# An antibody Fv on the helical face of a repeat protein

## The surface under the antibody

The surface covered by this antibody is mostly helical and rich in tyrosine, with aliphatic side chains and a few polar amides among the aromatic rings. It belongs to a tetratricopeptide repeat protein from Planktothrix, a family built from paired helices. Such a surface offers a binder greasy patches to pack on and hydroxyls and amides to hydrogen-bond with.

Target sequence: MNSRLGLIALFTLLTSLTLTIPSPLLLGKKFERGNRVFAQTVTERKAEADRLFNQGIQQYTTSQYQAAIQSWETALNIYREIGDRNGEGNTLNNLGNAYYSLGQYQKAIEFYQQSLT

Starting antibody, heavy and light variable domains: VH: QVKLQQSGAEFVKAGASVKLSCKTSGYSILDQVIHWVKQSPGQGLEWIGEILPIGNMKNYNQKFKGKATLTVDKSSSTAYMHLNSLTSEDSAVYYCTSTYGIDESWGQGTTVTVSS VL: DIELTQSPLSLPVSLGDQASISCTSSQSLLLDDGESGLHWYLQKPGQSPKLLIYTVSNRASGVPDRFSGSGSGTDFTLKISRVEAADLGIYFCSQSKQLPHTFGGGTKLEIK

Predicted structure:
């Protein structure tokens, strides 16, 4: 049983959301910047999120759970920024796995719940 | 308050298998952590393992790996423990427990009696 | 595995007495937040165990304030200030610091 019954003091990994992606249509539209530049930025952001996602897997499988959480929280922010719902869902589930492996059951449940929505 | 109702007593021969059930009610099983505990006469309490249904995550006491298998049927809100290759040392009362937020609930226990 | 050693194994008392039960861990139960992952359970005759105290000193819901827990690291104590008939049974400590979770061998609180 988790020693704190899920009432663990939250160490929030604070990353500022730098960009909100308003809709899928924006991926092909100019946003006060060059439309081609925005589309290239989304592609580069997705590649970075995928790299962090895979880095988190390597960290998780070697029991580096806190490092995996760091990588996956950064990946999650990017997937949300670019509207990649598959990446978002997979990353939320993996964050659940990492927190479970740390024994933080309530936190794990919260991430799993997000992955279902 | 989570309520846990366990299946009835089992009287089996050595070498057989049993599947014990633990039906939860009151709150969604997806928000619970389910543990299984063995109580042997004179040996006290032993933690067998746990399952987190929402993530389908499990941990086992190494002593019970290969002996116990934990599963959940989410649609019936029922946790199960399968015990294989039973011996007289498996004769015990088996409890399921649930952690839900700050609350902990225990089932009434299932007695398993293994005859040689 | 972390071993938990309880003392005494049997504790005869008269109703109204104070009772004290010890639990000693083979390893520190100290968690990163400064609390210890040590819990207490009561199993009354014919019943399942029930949580009394979690994380050393926090009473579970409905547990009267005559139950108190103390200690840190490796040495822990459960005290009952005035024993009532409803308090009789077997007391177990448990730890959730590391897997597998483990239990003490039990202390039977009984009437002289």
């Amino acid at each position: 049983m988790n020693s704190r019954l899920g009432l663990i003091a939250l160490f929030t990994l604070l990353t500022s959301l730098t960009l909100t992606i308003p809709s899928p249509l924006l991926l092909g539209k100019k946003f006060e910047r060059g439309n081609r530049v925005f589309a290239q930025t989304v592609t580069e952001r997705k590649a970075e999120a995928d790299r962090l996602f895979n880095q988190g897997i390597q960290q998780y499988t070697t029991s580096q759970y806190q490092a995996a959480i760091q990588s996956w929280e950064t990946a999650l922010n990017i997937y949300r920024e670019i509207g990649d719902r598959n990446g978002e869902g997979n990353t939320l589930n993996n964050l659940g796995n990492a927190y479970y492996s740390l024994g933080q059951y309530q936190k794990a449940i919260e991430f799993y719940q997000q992955s279902l929505t | 308050q989570v309520k846990l109702q366990q299946s009835g007593a089992e009287f089996v021969k050595a070498g057989a298998s049993v599947k014990l059930s633990c039906k939860t009610s009151g709150y969604s099983i997806l928000d619970q952590v389910i543990h299984w505990v063995k109580q042997s006469p004179g040996q006290g309490l032993e933690w067998i393992g746990e399952i987190l249904p929402i993530g389908n995550m499990k941990n086992y006491n190494q002593k019970f790996k290969g002996k116990a298998t934990l599963t959940v049927d989410k649609s019936s809100s029922t946790a199960y423990m399968h015990l294989n290759s039973l011996t007289s040392e498996d004769s015990a009362v088996y409890y399921c427990t649930s952690t839900y937020g700050i609350d902990e609930s225990w089932g009434q226990g299932t007695t398993v009696t293994v005859s040689s | 595995d972390i071993e938990l050693t309880q003392s005494p194994l049997s504790l005869p008392v008269s109703l109204g007495d104070q009772a004290s039960i010890s639990c000693t861990s083979s390893q520190s139960l100290l968690l990163d937040d400064g609390e210890s992952g040590l819990h207490w359970y009561l199993q009354k005759p014919g019943q399942s165990p029930k949580l009394l105290i979690y994380t050393v000193s926090n009473r579970a819901s409905g547990v009267p304030d005559r139950f108190s827990g103390s200690g840190s690291g490796t040495d822990f104590t459960l005290k009952i200030s005035r024993v009532e008939a409803a308090d009789l049974g077997i007391y177990f400590c448990s730890q959730s610091k590391q897997l597998p979770h483990t239990f003490g061998g039990g202390t039977k609180l009984e009437i002289k």

H: marks the antibody's heavy chain and L: its light chain; residues without a prefix belong to the target. Numbering runs sequentially along each chain. Structures and binding outcomes alike came from computer modelling, not from laboratory measurement.

In the starting model, the heavy chain made the main contacts. H:Asp31 hydrogen-bonded to Gln113, and H:Val33 packed on Tyr105. H:Glu50 hydrogen-bonded to Tyr100 and Tyr105. H:Leu52 and H:Ile54 lay against Ile109 and Tyr112, with H:Leu52 also reaching Tyr100 and H:Ile54 reaching Gln113 and Leu116. H:Met57 and H:Asn59 both met Tyr100. Each variant below was built on the baseline, meaning the best design so far.

## CDR-H1 and the start of CDR-H2

The first mutation was H: aspartate 31 to leucine, in CDR-H1, where the aspartate held its hydrogen bond to Gln113. The variant was a better predicted binder and became the new baseline. The leucine packed on Gln113 instead, and the modelled pose shifted. Perhaps contact with the nonpolar part of the glutamine side chain outweighed a hydrogen bond that required a charge to be partly buried.

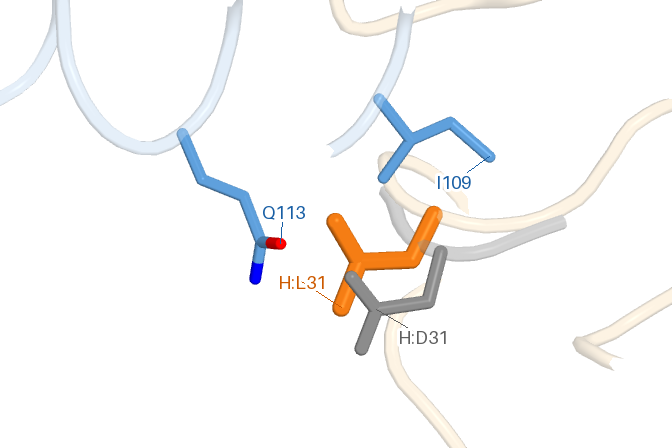
Close-up of H: aspartate 31 to leucine near Ile109 and Gln113, with the old side chain in gray, the new one in orange and target residues in blue. These views use one predicted model apiece and draw its polar contacts as dashes; the text counts only contacts that most of the models share.

The next variant combined H: valine 33 to alanine, H: glutamate 50 to serine and H: leucine 52 to methionine. The old residues packed on Tyr105, hydrogen-bonded to Tyr100 and Tyr105, and packed on Tyr100, Ile109 and Tyr112, respectively. Together the mutations were computed to be strongly unfavorable, so the baseline stayed. The model gave no trustworthy placement for the new side chains. Loss of the glutamate's charge and reach may have contributed, but the three effects cannot be separated.

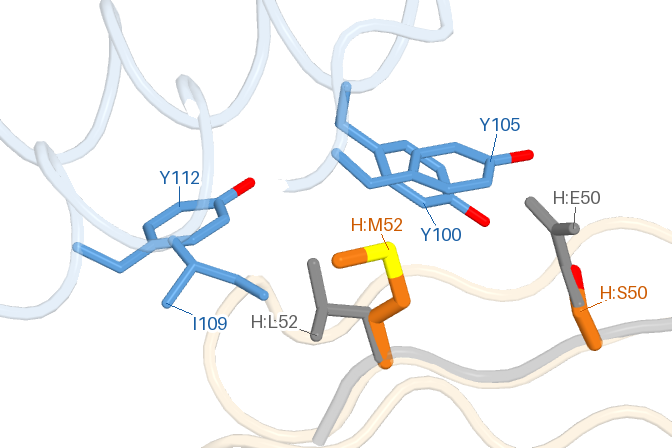
Close-up of H: leucine 52 to methionine and H: glutamate 50 to serine, laid onto the earlier pose, with Tyr100, Tyr105, Ile109 and Tyr112.

## Along CDR-H2

Here H: isoleucine 54 to methionine and H: methionine 57 to phenylalanine were joined by L: histidine 101 to methionine in CDR-L3. In the baseline, H:Ile54 packed on Tyr112, Gln113 and Leu116, H:Met57 packed on Asn97 and Tyr100, and L:His101 only grazed Tyr105. The variant scored far below the baseline in the predictions and was set aside. Its contacts could not be assigned reliably. One possibility is that the larger, rigid phenylalanine fitted poorly, though any of the three could be responsible.

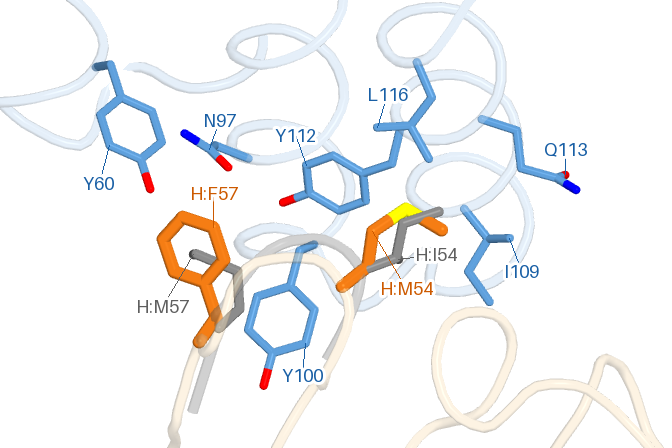
Close-up of H: isoleucine 54 to methionine and H: methionine 57 to phenylalanine, laid onto the earlier pose, with Asn97, Tyr100, Tyr112 and Leu116 among the target residues.

A single mutation followed: H: glycine 55 to phenylalanine. The glycine made only slight contact with Asn97 and Tyr112. This variant was a far poorer predicted binder, and the baseline was kept. No dependable pose emerged. Since glycine has no side chain, the likeliest problem is the bulk of the aromatic ring at a close-fitting point.

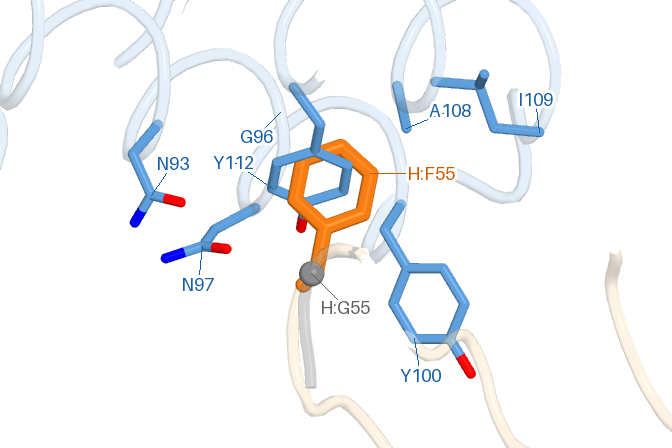
Close-up of H: glycine 55 to phenylalanine, laid onto the earlier pose, with Asn97, Tyr100, Ile109 and Tyr112 among the target residues.

The same position changed again in a variant carrying H: glycine 55 to valine, H: methionine 57 to glycine and H: lysine 58 to valine. H:Gly55 still grazed Asn97 and Tyr112, H:Met57 packed on Asn97 and Tyr100, and H:Lys58 lightly touched Tyr100. The combination was predicted to bind much more weakly, leaving the baseline unchanged. The new contacts remained uncertain. Glycine at 57 removed a side chain that had packed on Tyr100, which may be part of the cost.

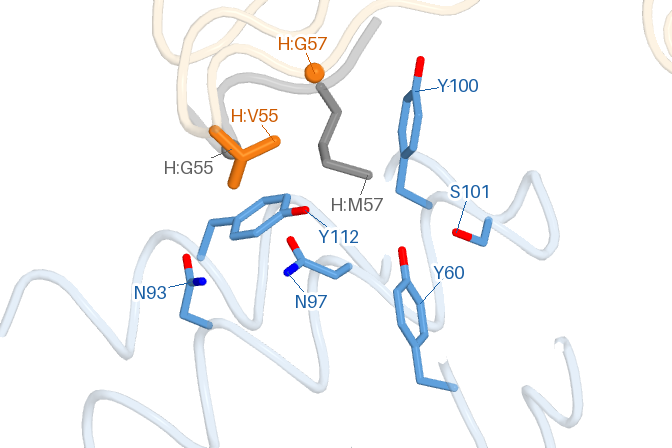
Close-up of H: methionine 57 to glycine and H: glycine 55 to valine, laid onto the earlier pose, with Asn97, Tyr100 and Tyr112 among the target residues.

## CDR-L2, and CDR-H2 with CDR-H3

L: valine 56 to glutamate placed a charge in CDR-L2, where the valine had no lasting contact with the target. The variant was computed to be neutral, level with the baseline, which was retained. The glutamate made no steady contact either, so a small effect is unsurprising.

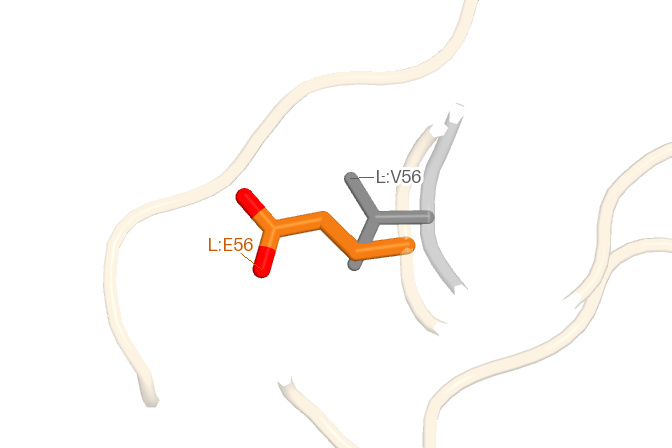
Close-up of L: valine 56 to glutamate, with no target residue close enough to be drawn.

Three small changes came next: H: leucine 52 to isoleucine, H: isoleucine 54 to valine and, in CDR-H3, H: glycine 101 to alanine. H:Leu52 packed on Tyr100, Ile109 and Tyr112; H:Ile54 on Tyr112, Gln113 and Leu116; H:Gly101 brushed Gln106. Despite their modest size, the mutations were together computed to be highly unfavorable, and the baseline stood. The resulting interface was not confidently modelled. All three kept nonpolar character, so a loss of fit is more plausible than a loss of greasiness.

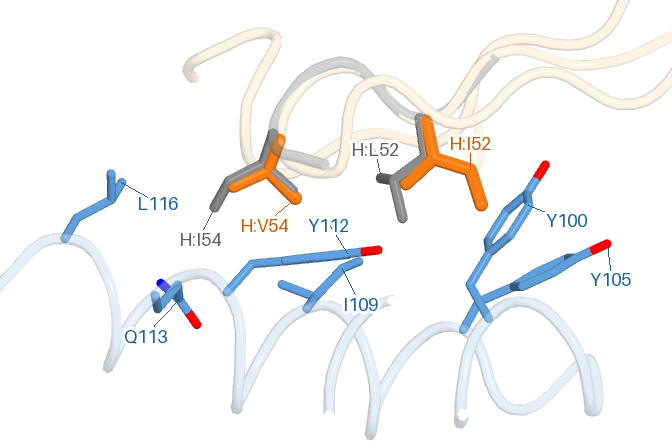
Close-up of H: isoleucine 54 to valine and H: leucine 52 to isoleucine, laid onto the earlier pose, with Tyr100, Ile109, Tyr112 and Leu116 among the target residues.

## Loop positions away from the main contacts

This variant carried H: serine 28 to aspartate and H: leucine 30 to asparagine in CDR-H1, with L: leucine 99 to proline in CDR-L3. None of the old residues held a steady target contact. The set scored above the baseline in predicted binding and replaced it. The new residues made no steady contacts either; the pose shifted, and H:Asn59 lost its hydrogen bond to Tyr100. The contacts do not explain the gain, nor which mutation produced it.

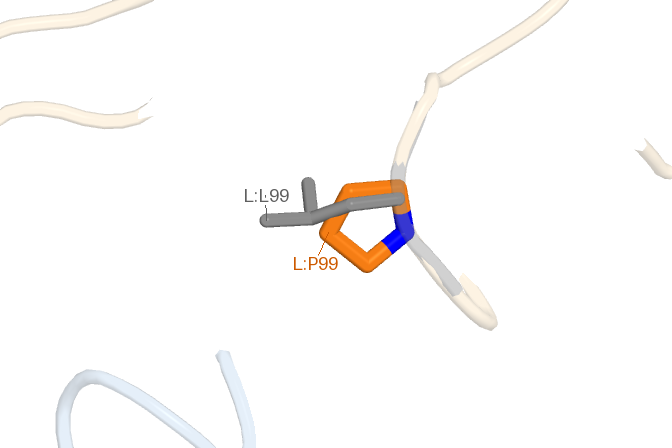
Close-up of L: leucine 99 to proline, with the old binder laid onto the new pose and no target residue close enough to be drawn.

In CDR-H3, H: threonine 99 to methionine was combined with H: aspartate 103 to leucine and H: glutamate 104 to leucine. The threonine side chain hydrogen-bonded to the backbone of Met1, the glutamate grazed Met1, and the aspartate had no steady contact. The variant was a much poorer predicted binder and was not carried forward. None of the new side chains held the target, and the pose was different. Losing the threonine's hydrogen bond, along with two negative charges, could have contributed.

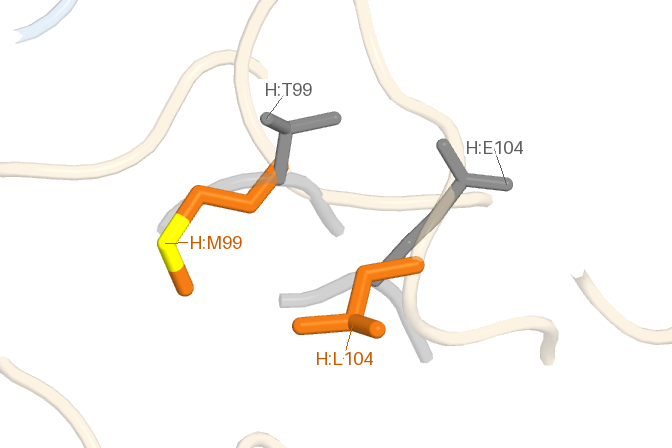
Close-up of H: threonine 99 to methionine and H: glutamate 104 to leucine, with the old binder laid onto the new pose and no target residue close enough to be drawn.

H: aspartate 103 to glutamate then tested a longer acid at a position without steady contact. Its predicted binding was indistinguishable from the baseline's, and the baseline remained. Glutamate made no steady contact, while a shift in pose cost H:Met57 its packing on Asn97. Keeping the negative charge may be why so little changed.

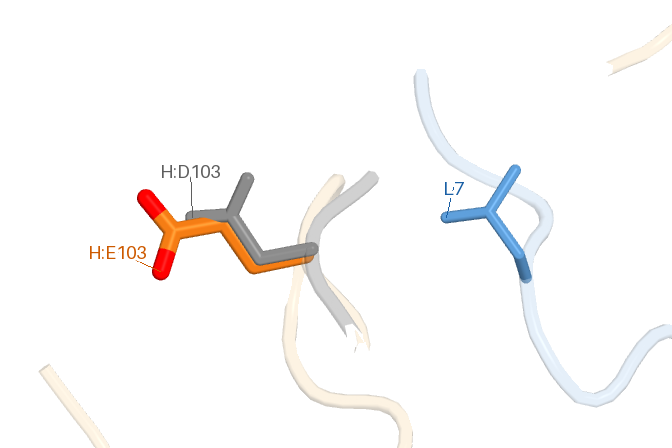
Close-up of H: aspartate 103 to glutamate, with the old binder laid onto the new pose and Leu7 of the target.

## CDR-L1 and its surroundings

L: glutamate 35 to tyrosine changed a CDR-L1 residue that had no steady target contact. The variant was predicted to perform about as well as the baseline, which stayed in place. The tyrosine packed on Arg4, but H:Met57 no longer packed on Asn97. A contact gained and another lost may roughly have cancelled.

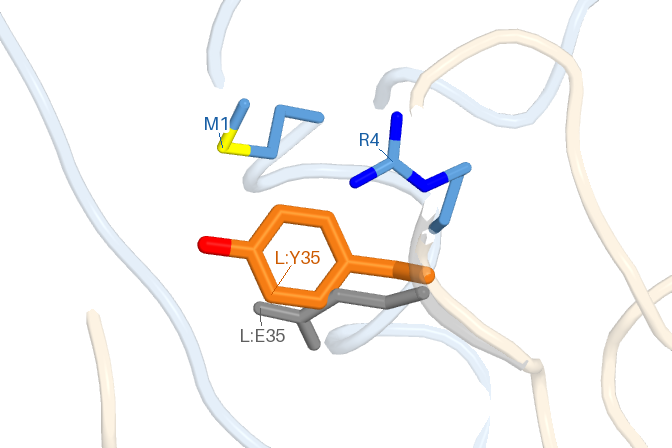
Close-up of L: glutamate 35 to tyrosine, with the old binder laid onto the new pose and Met1 and Arg4 of the target.

Attention returned to the heavy chain with H: leucine 31 to phenylalanine, H: leucine 52 to serine and H: glycine 101 to lysine. H:Leu31 packed on Gln113, H:Leu52 on Tyr100, Ile109 and Tyr112, while H:Gly101 lightly touched Gln106. Computed binding fell far below the baseline, which was kept. The contacts of the new residues could not be settled. Small, polar serine was poorly suited to the greasy spot beneath position 52, a likely but unisolated contributor.

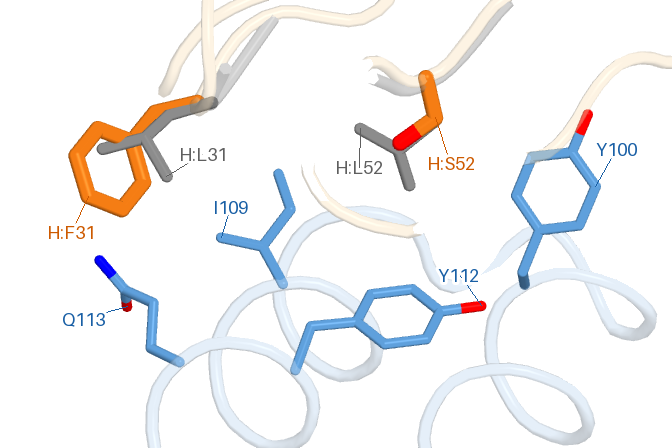
Close-up of H: leucine 52 to serine and H: leucine 31 to phenylalanine, laid onto the earlier pose, with Tyr100, Ile109, Tyr112 and Gln113.

A variant spanning both chains combined H: methionine 57 to valine, L: aspartate 32 to leucine and the framework change L: tyrosine 54 to threonine. The methionine packed on Asn97 and Tyr100, the aspartate hydrogen-bonded to Gln66, and the tyrosine packed on Asn2. Together they were computed to be favorable, giving a new baseline. H:Val57 kept Tyr100 but not Asn97; L:Leu32 lightly touched Gln66, Leu102 and Gln104; L:Thr54 had no steady contact. The compact valine may suit Tyr100, but the gain belongs to the set.

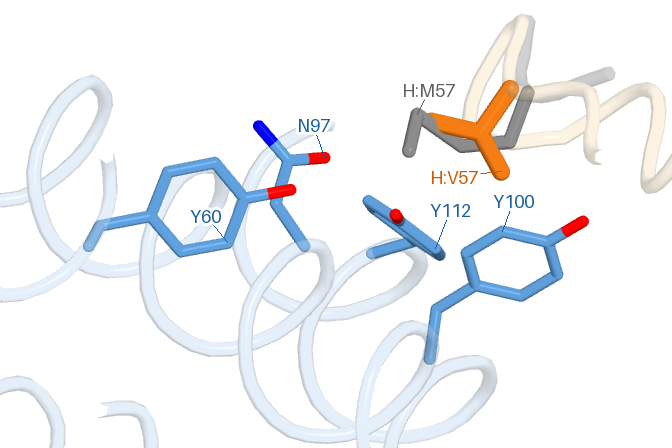
Close-up of H: methionine 57 to valine with Tyr60, Asn97, Tyr100 and Tyr112.

## Back to the heavy-chain core

H: valine 33 to tyrosine, H: histidine 35 to tyrosine and H: asparagine 59 to glutamine were introduced together. The valine packed on Tyr105, the histidine grazed it, and the asparagine lightly touched Tyr100. The variant was a far poorer predicted binder, so the baseline held. Yet H:Tyr33 still packed on Tyr105, H:Gln59 still grazed Tyr100, and H:Ile54 gained Ile109; only the light touch at position 35 disappeared. These contacts do not account for so large a drop.

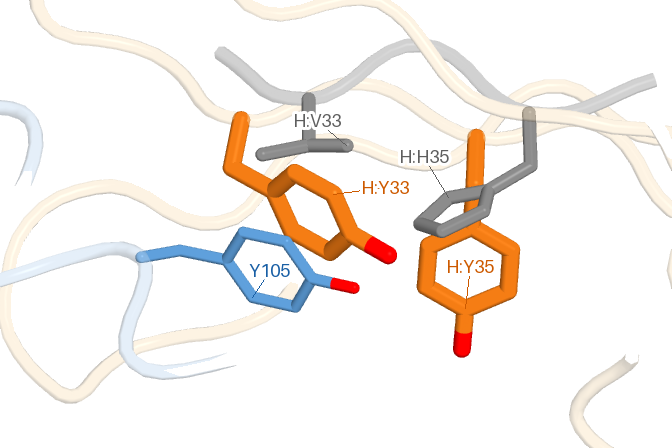
Close-up of H: valine 33 to tyrosine and H: histidine 35 to tyrosine, with Tyr105 of the target.

Finally, H: leucine 52 to tyrosine was made alone, replacing the side chain that packed on Tyr100, Ile109 and Tyr112. It was computed to be severely unfavorable, and the baseline was unchanged. No confident arrangement was found for the tyrosine. Its larger, partly polar side chain probably did not fit where leucine had.

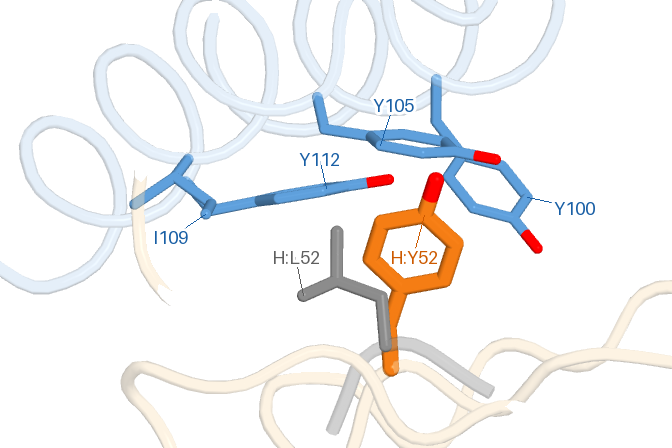
Close-up of H: leucine 52 to tyrosine, laid onto the earlier pose, with Tyr100, Tyr105, Ile109 and Tyr112.

The best design was therefore the one with H:Val57, L:Leu32 and L:Thr54, which also carried H:Leu31, H:Asp28, H:Asn30 and L:Pro99. It was predicted to bind far better than the starting antibody.

Final antibody, heavy and light variable domains: VH: QVKLQQSGAEFVKAGASVKLSCKTSGYDINLQVIHWVKQSPGQGLEWIGEILPIGNVKNYNQKFKGKATLTVDKSSSTAYMHLNSLTSEDSAVYYCTSTYGIDESWGQGTTVTVSS VL: DIELTQSPLSLPVSLGDQASISCTSSQSLLLLDGESGLHWYLQKPGQSPKLLITTVSNRASGVPDRFSGSGSGTDFTLKISRVEAADLGIYFCSQSKQPPHTFGGGTKLEIK

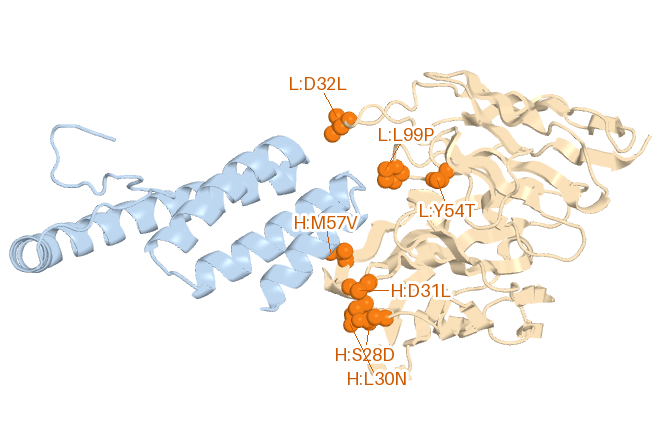
The whole final complex, with the target in pale blue, the binder in pale orange and the side chains that differ from the start as orange spheres.

## What this target wants from a binder

The predicted interface rested on CDR-H1 and CDR-H2. The clearest lessons come from mutations made alone: the predictions favored leucine over aspartate at H:31, beside Gln113, and leucine over tyrosine at H:52, against Tyr100, Ile109 and Tyr112. They also favored keeping glycine at H:55, where phenylalanine was strongly disfavored.

Other positions call for more caution. Retaining H:Val33 against Tyr105, H:Glu50 for its hydrogen bonds to Tyr100 and Tyr105, and H:Ile54 against Tyr112, Gln113 and Leu116 is the safer choice, because every variant that changed them fared far worse, though always alongside other mutations. At H:57, a compact nonpolar valine appeared in a favorable set, while phenylalanine and glycine appeared in unfavorable ones.

Away from this core, L:56, L:35 and H:103 each tolerated a single mutation with little predicted effect. Tolerance at H:103 was shown only for glutamate, another acid. The gains that came with changes at H:28, H:30, L:99, L:32 and L:54 cannot be assigned to individual residues. For a new design, the predictions favor preserving the fitted nonpolar contacts and the glutamate in the heavy chain, avoiding bulk at H:55, and testing the grouped changes one at a time.